# Substitutions in a minibinder against molybdopterin-guanine dinucleotide biosynthesis protein B

The target is bacterial molybdopterin-guanine dinucleotide biosynthesis protein B.

Target sequence: MKVLGISGWSGCGKTTLIVALIPRLWVHGLTVSTLKHAHHDVDLDVPGKDTYRHREAGAQEVILATGQRWALLHELREAPEPPLAELLTHLQPVDLVLVEGWKSGAYPKLEIWRPHAVNKPPRFPDDRTVIAVACDPLRDLSEYGRPELPIFSLDDVDGIADFIVQFSRTPE

Starting binder sequence: MVILRSRLVTFDENHNPIGEQIKLATFDKASPKFEEKALAQIHEFEREAKAKAEKLPPGWYVEPTIHFEKAKQ

The predicted pose of the binder on its target:
Amino acid sequence: MKVLGISGWSGCGKTTLIVALIPRLWVHGLTVSTLKHAHHDVDLDVPGKDTYRHREAGAQEVILATGQRWALLHELREAPEPPLAELLTHLQPVDLVLVEGWKSGAYPKLEIWRPHAVNKPPRFPDDRTVIAVACDPLRDLSEYGRPELPIFSLDDVDGIADFIVQFSRTPE
Amino acid sequence: MVILRSRLVTFDENHNPIGEQIKLATFDKASPKFEEKALAQIHEFEREAKAKAEKLPPGWYVEPTIHFEKAKQ
Repeated sequence: MKVLGISGWSGCGKTTLIVALIPRLWVHGLTVSTLKHAHHDVDLDVPGKDTYRHREAGAQEVILATGQRWALLHELREAPEPPLAELLTHLQPVDLVLVEGWKSGAYPKLEIWRPHAVNKPPRFPDDRTVIAVACDPLRDLSEYGRPELPIFSLDDVDGIADFIVQFSRTPE
Repeated sequence: MVILRSRLVTFDENHNPIGEQIKLATFDKASPKFEEKALAQIHEFEREAKAKAEKLPPGWYVEPTIHFEKAKQ
């Protein structure tokens, strides 16, 4: 199971790219799952529904199951936020996991950089885990000291998908 | 056989869903042209989504979603 981060500053288009990639990766024969880190308190269930009430009453974990999907909701309470490696053990085996929103860690990343939309410098010069860059607008990034990195236009979703397919098929 | 389900939801400036368009297309995954035809359909849908977005009032947007379903295995 390969892990690839989709990284970049807030508002750079991480979710938009992931949503465009998944069907292309599936067409190329990959099974793909995702893992997203969210900064803010997010209720994963609906207030007043049975599972929400179970959680509010103190259940450690709640399973909601239907004929079409199921979910496990784990309540941390006072426990620390688990590391990415632990969360990955909860996924069923797939060819690739795309990770959104995890800034650090040793796993490889594709960085999105949009200097006109997000007025912040790219991370890849100082982050050696970045293995490719999707840039908008497309421009020469060789001056940042990483001439080996593949660079894509952010609009070249097919090219990015092809790169990810090759990455997924690289032996461990 | 696989089914491509393309869903386009239109949102107003307050993030309210205003409308929804759904398109289904069927492909033979065993066909040697499967990848070419499936990608072409994805590109067509993306062009349609972009065209819809360009006709919307300022602050309105679309969210395109594509999902493949295996019909039976």

All structures and binding effects here are computed predictions that only experiments could confirm.

(1) On the matter of Glu35Met and Phe68Val in the binder, predicted binding suffers relative to the starting design, our first baseline. Phe68, on the third strand, lies against the target's Pro23, Trp26 and Val27, whereas the smaller valine no longer reaches Val27. On the binder's helix, Met35 keeps the contact with target Val27 and adds His28, while Ile42 picks up target Arg24. Losing the aromatic ring may outweigh these gains, though the two substitutions are not tested separately.

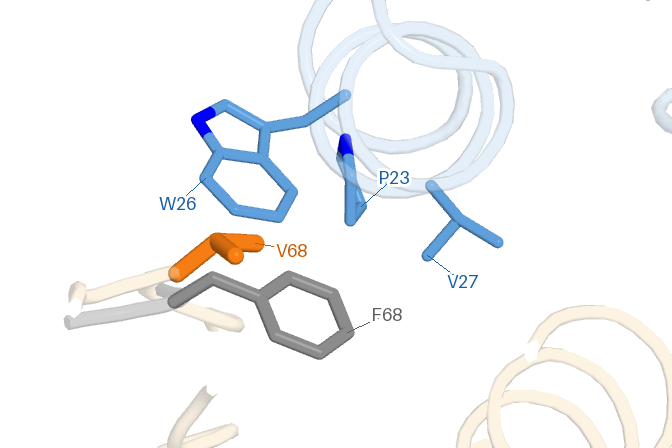
Phe68Val beside target Pro23, Trp26 and Val27, with the old side chain in gray, the new one in orange and target residues in blue. In every panel, a dashed line is a polar contact in that particular model; the discussion ignores those that don't recur across predictions.

(2) Consider Leu39Phe, on the helix. Predicted affinity is about level with the baseline, so leucine stays. Leucine touches target Val27, and the larger ring also reaches Arg24 and His28, but binder Ile42 loses its contact with target Pro23. The gain and the loss may cancel.

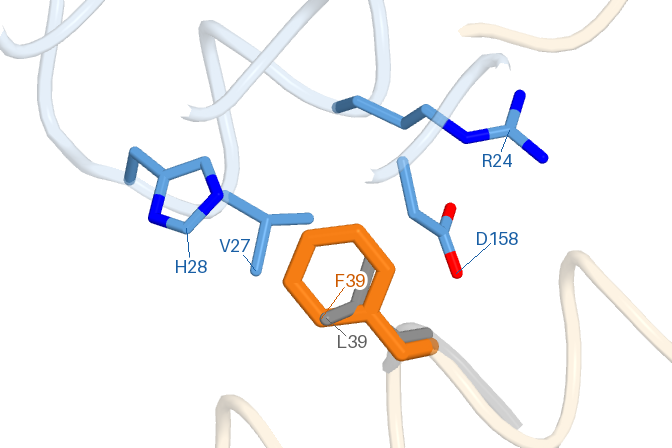
Leu39Phe with target Arg24, Val27, His28 and Asp158.

(3) The complex formed with the variant bearing Val2Met and Leu39Ala is predicted to be far looser than the baseline complex. Val2, on the first strand, rests against target Trp26, and Leu39 against Val27. Neither replacement holds a steady contact, and binder Phe68 also loses target Pro23. Alanine is probably too short, and flexible methionine may settle less readily than valine, leaving this nonpolar patch poorly covered.

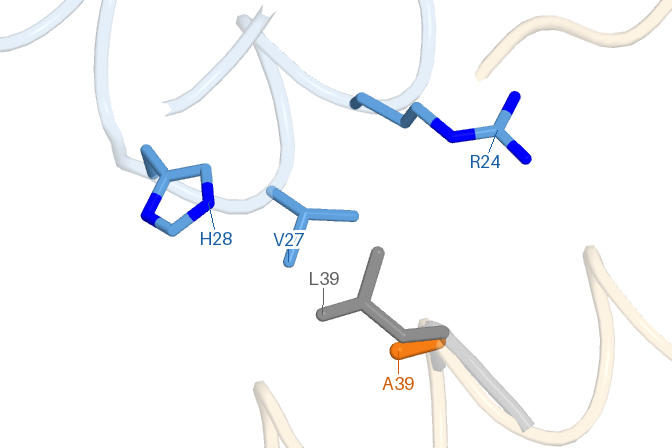
Leu39Ala with target Arg24, Val27 and His28.

(4) With Glu35Gln and Glu46Ala, predicted binding suffers greatly. In the baseline, Glu35 touches target Val27, and Glu46, further along the helix, forms a salt bridge with target Arg24. Alanine cannot supply that pairing of opposite charges, which is a plausible cause. The variant cannot be placed reliably on the target, however, so its contacts are unknown.

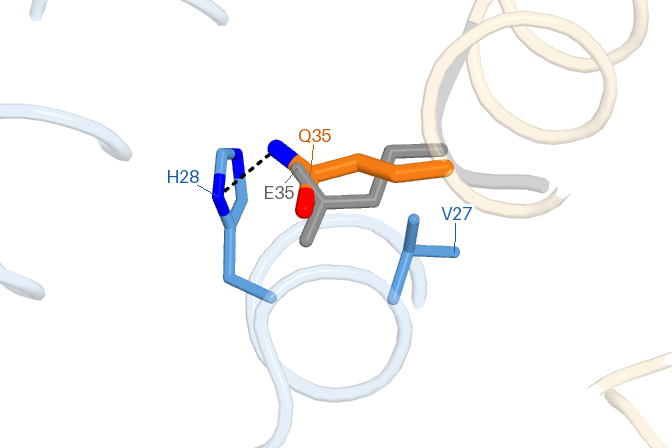
Glu35Gln with target Val27 and His28.

(5) Consider Ile42Tyr together with Glu46Trp. Expected affinity falls far below the baseline. Two bulky rings replace the helix residues that meet target Pro23 and Arg24. The modelled arrangement is again too uncertain to interpret, so crowding and the loss of the negative charge are only chemical guesses.

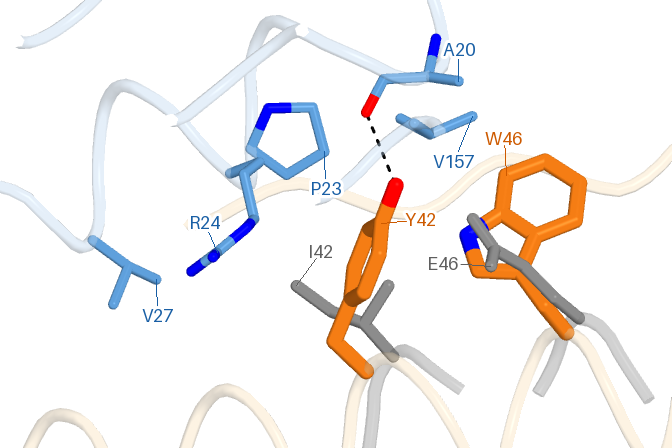
Ile42Tyr and Glu46Trp with target Ala20, Pro23, Arg24, Val27 and Val157.

(6) The binder bearing Glu35Lys and His43Arg is predicted to form a tighter complex, and it becomes the baseline. On the helix, the hydrogen bond from His43 to target Asp158 gives way to a salt bridge from Arg43. Lys35 keeps target Val27 and adds His28, and binder Ile42 gains target Arg24. Those last two gains also appear in variant 1, which makes the new charge pair an attractive explanation, but neither substitution can be credited alone.

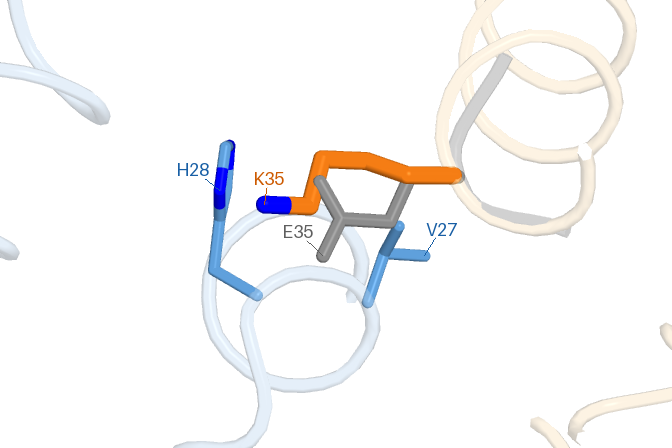
Glu35Lys with target Val27 and His28.

(7) On the matter of Ile3Thr, predicted binding is essentially unaffected, and the baseline stands. Neither side chain at this first-strand position makes a lasting contact with the target, which probably explains why a more polar residue is tolerated.

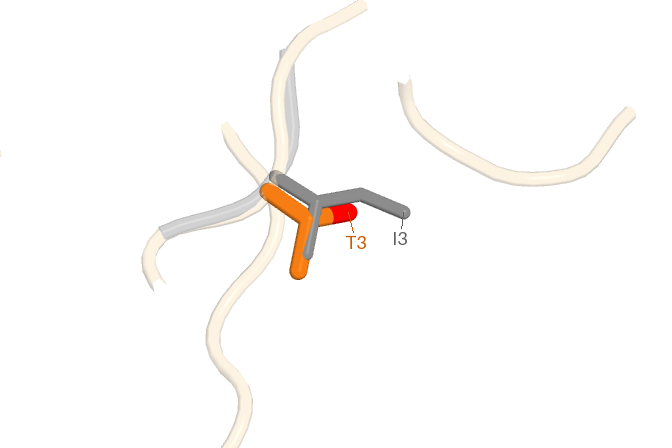
Ile3Thr, with no target residue near enough to be drawn.

(8) Consider Lys29Glu with Lys35Trp. Relative to the baseline, computed affinity is sharply lowered. Lys29, in a binder loop, lies against target Trp26, and glutamate gives up that contact. Trp35 still touches target Val27 and His28 and adds a hydrogen bond to the Val27 backbone, but binder Ile42 loses target Arg24. Lysine's long, positively charged side chain generally suits an aromatic ring better than glutamate does, so its removal may contribute, as may the bulk of tryptophan.

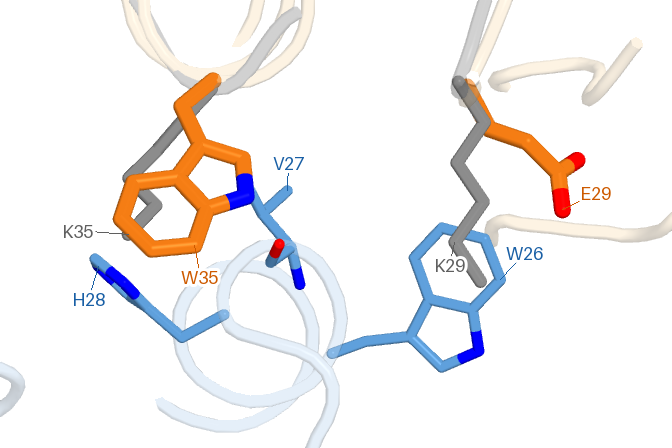
Lys35Trp and Lys29Glu with target Trp26, Val27 and His28.

(9) The complex carrying Ile42Tyr and Ile66Val in the binder is expected to be much looser than the baseline complex. Tyr42 retains target Pro23 and Arg24 and adds a hydrogen bond to the backbone of Ala20. On the third strand, Val66 touches Pro23 as isoleucine does. These contacts do not explain the drop, although both variants containing Tyr42 fare badly, hinting that the ring fits poorly.

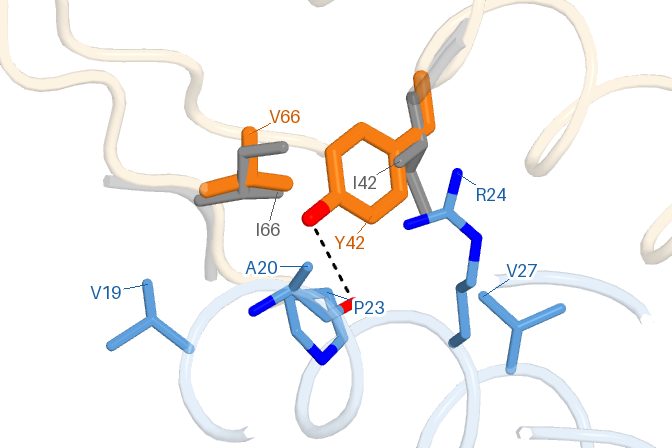
Ile42Tyr and Ile66Val with target Val19, Ala20, Pro23, Arg24 and Val27.

(10) With Gln41Ala and Ile66Pro, predicted binding improves, and both substitutions enter the baseline. Position 41 has no steady target contact before or after, and Pro66 keeps the contact with target Pro23, so the contacts offer no reason for the gain. Alanine may favor the binder's helix, or proline may reshape its strand.

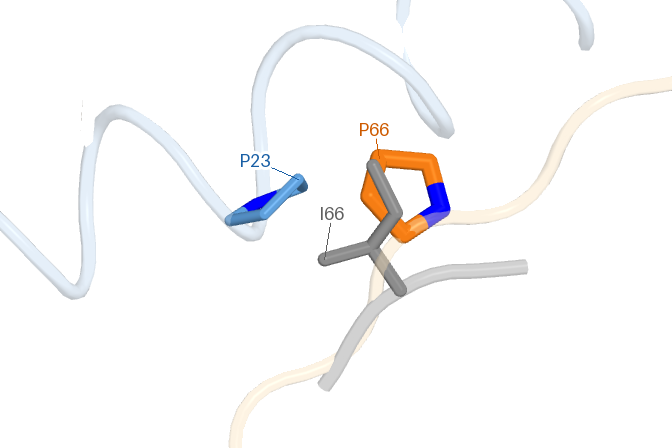
Ile66Pro with target Pro23.

(11) Consider Glu46Ser and Thr65Val. Predicted affinity is greatly reduced from the new baseline. The short, neutral Ser46 only grazes target Arg24, where glutamate forms a salt bridge. On the third strand, Val65 loses threonine's faint contact with target Val19. Binder Arg43 gains packing against target Asp158, but this is apparently too little to offset the losses, of which the salt bridge is probably the larger.

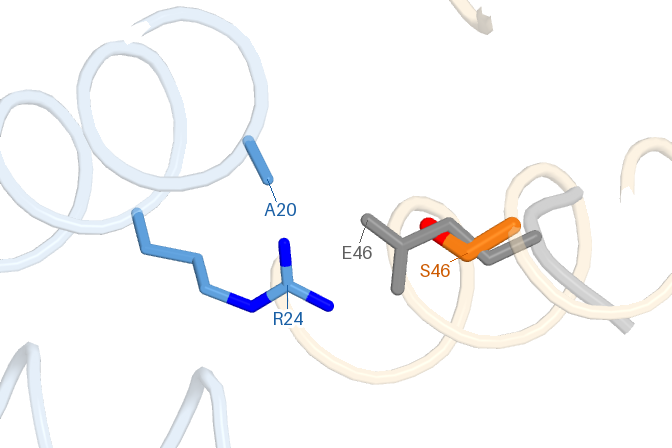
Glu46Ser with target Ala20 and Arg24.

(12) The variant bearing Leu39Tyr and Glu46Asp gives a far looser modelled complex than the baseline. Leu39 by now touches target Arg24 and Val27; tyrosine keeps both, reaches Asp158 and hydrogen bonds to His28. Asp46 preserves the salt bridge to Arg24, yet binder Ile42 loses target Pro23, as it does with Phe39. Since Phe39 is tolerated, that loss seems insufficient as a cause. The shorter reach of aspartate or the cost of burying tyrosine's hydroxyl may matter.

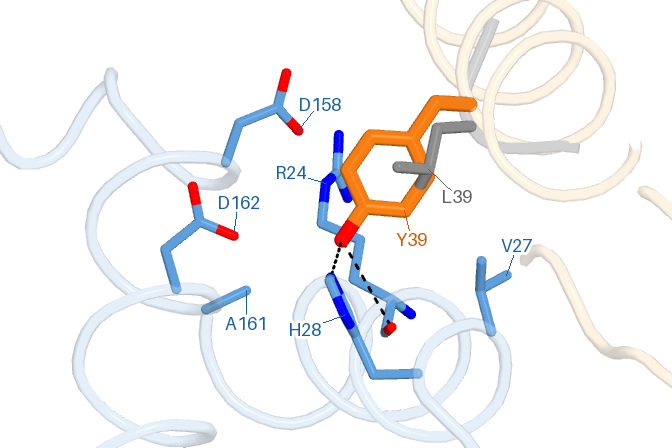
Leu39Tyr with target Arg24, Val27, His28, Asp158, Ala161 and Asp162.

(13) On the matter of Pro66Gln, computed binding improves, and this variant becomes the baseline. Both residues lie against target Pro23, so although the gain belongs to this one substitution, no new contact accounts for it. Glutamine restores the backbone NH that proline lacks and may suit the strand better. Isoleucine and valine have that NH too, so this could be only part of what the position prefers.

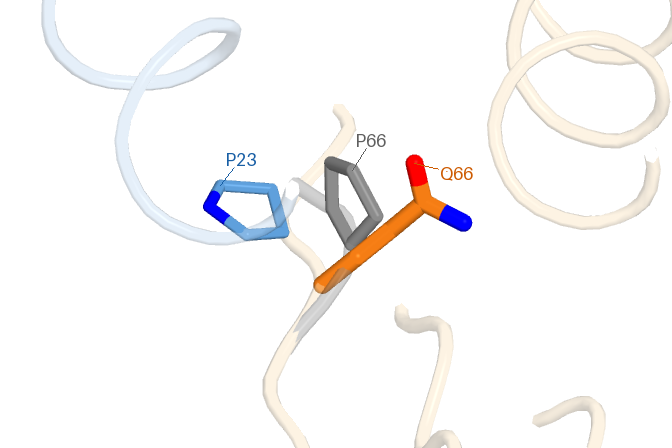
Pro66Gln with target Pro23.

(14) Consider Glu46Gln alongside Phe68Ser. Expected affinity drops steeply from the baseline. Gln46 has roughly the shape of glutamate without its charge, and the salt bridge to target Arg24 becomes a hydrogen bond. Ser68 touches and hydrogen bonds to target Trp26 but gives up Pro23 and Val27, while binder Lys29 loses Trp26. The hydrogen bonds seem a poor exchange for a charge pair and broad nonpolar contact.

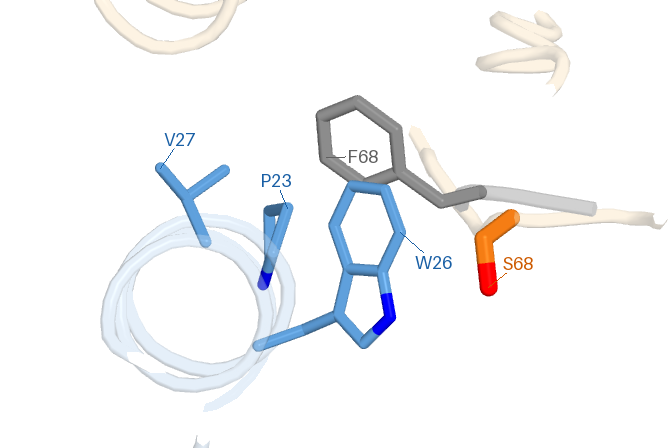
Phe68Ser with target Pro23, Trp26 and Val27.

(15) The binder bearing Lys35Leu and Ile42Val is predicted to hold the target more loosely than the baseline does. Leu35 keeps lysine's contacts with target Val27 and His28, but Val42, one carbon smaller than isoleucine, now only brushes Pro23 and Arg24. Thinner packing is a reasonable explanation, though removing lysine's charge could also contribute.

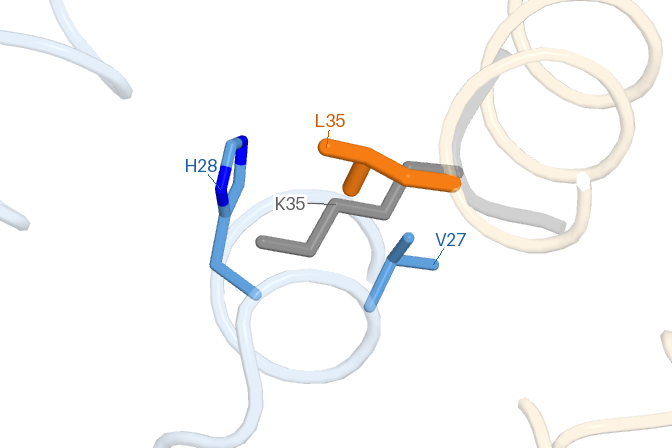
Lys35Leu with target Val27 and His28.

(16) With Glu13Ala and Gln21Val, predicted binding is about the same, and neither substitution is kept. These positions, in a binder loop and on the second strand respectively, make no steady contact with the target in either form, consistent with their lack of effect.

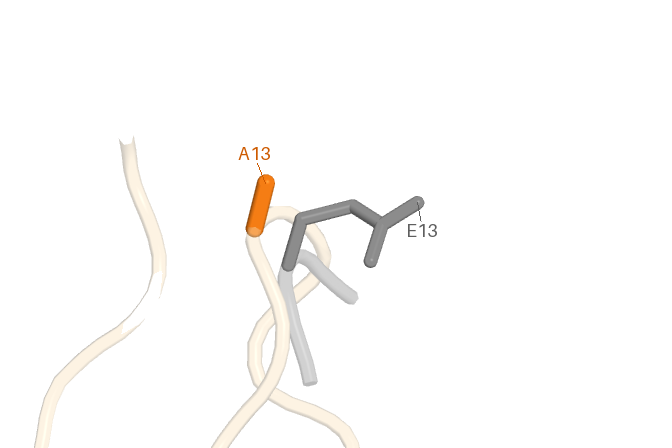
Glu13Ala, with no target residue close enough to be shown.

The best design overall is variant 13, which carries Glu35Lys, Gln41Ala, His43Arg and Ile66Gln relative to the start. It is predicted to bind far better than the starting design, and its interface is modelled with confidence.

Final binder sequence: MVILRSRLVTFDENHNPIGEQIKLATFDKASPKFKEKALAAIREFEREAKAKAEKLPPGWYVEPTQHFEKAKQ

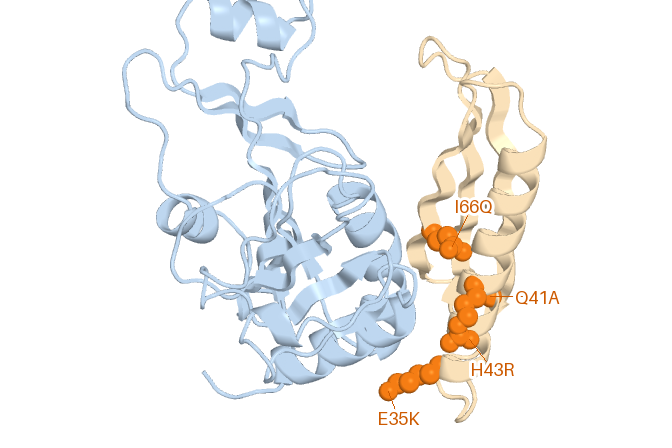
The whole final complex, with the target in pale blue, the binder in pale orange and the side chains that differ from the start as orange spheres.

The predictions favor a binder that covers the target's helical patch of Pro23, Trp26 and Val27 with well-fitted nonpolar surface. On the binder, that means an aromatic ring at 68, leucine or phenylalanine at 39 and isoleucine at 42, with Val2 and Lys29 against target Trp26. Binder Phe34 and Ala38 also cover the patch but are never varied. Lys35 reaches target Val27 and His28, Thr65 meets target Val19, and glutamine is preferred to proline at 66, beside target Pro23.

The predictions also favor two charge pairs: binder Glu46 with target Arg24, and binder Arg43 with target Asp158. Every variant that replaces Glu46 fares far worse, although each carries a second substitution. With the same caution about paired changes, they argue against shrinking positions 39, 42 or 68, placing tyrosine at 42, or reversing the charge at 29. An added hydrogen bond is no assurance of progress, since several variants gain one and are still predicted to bind much more weakly.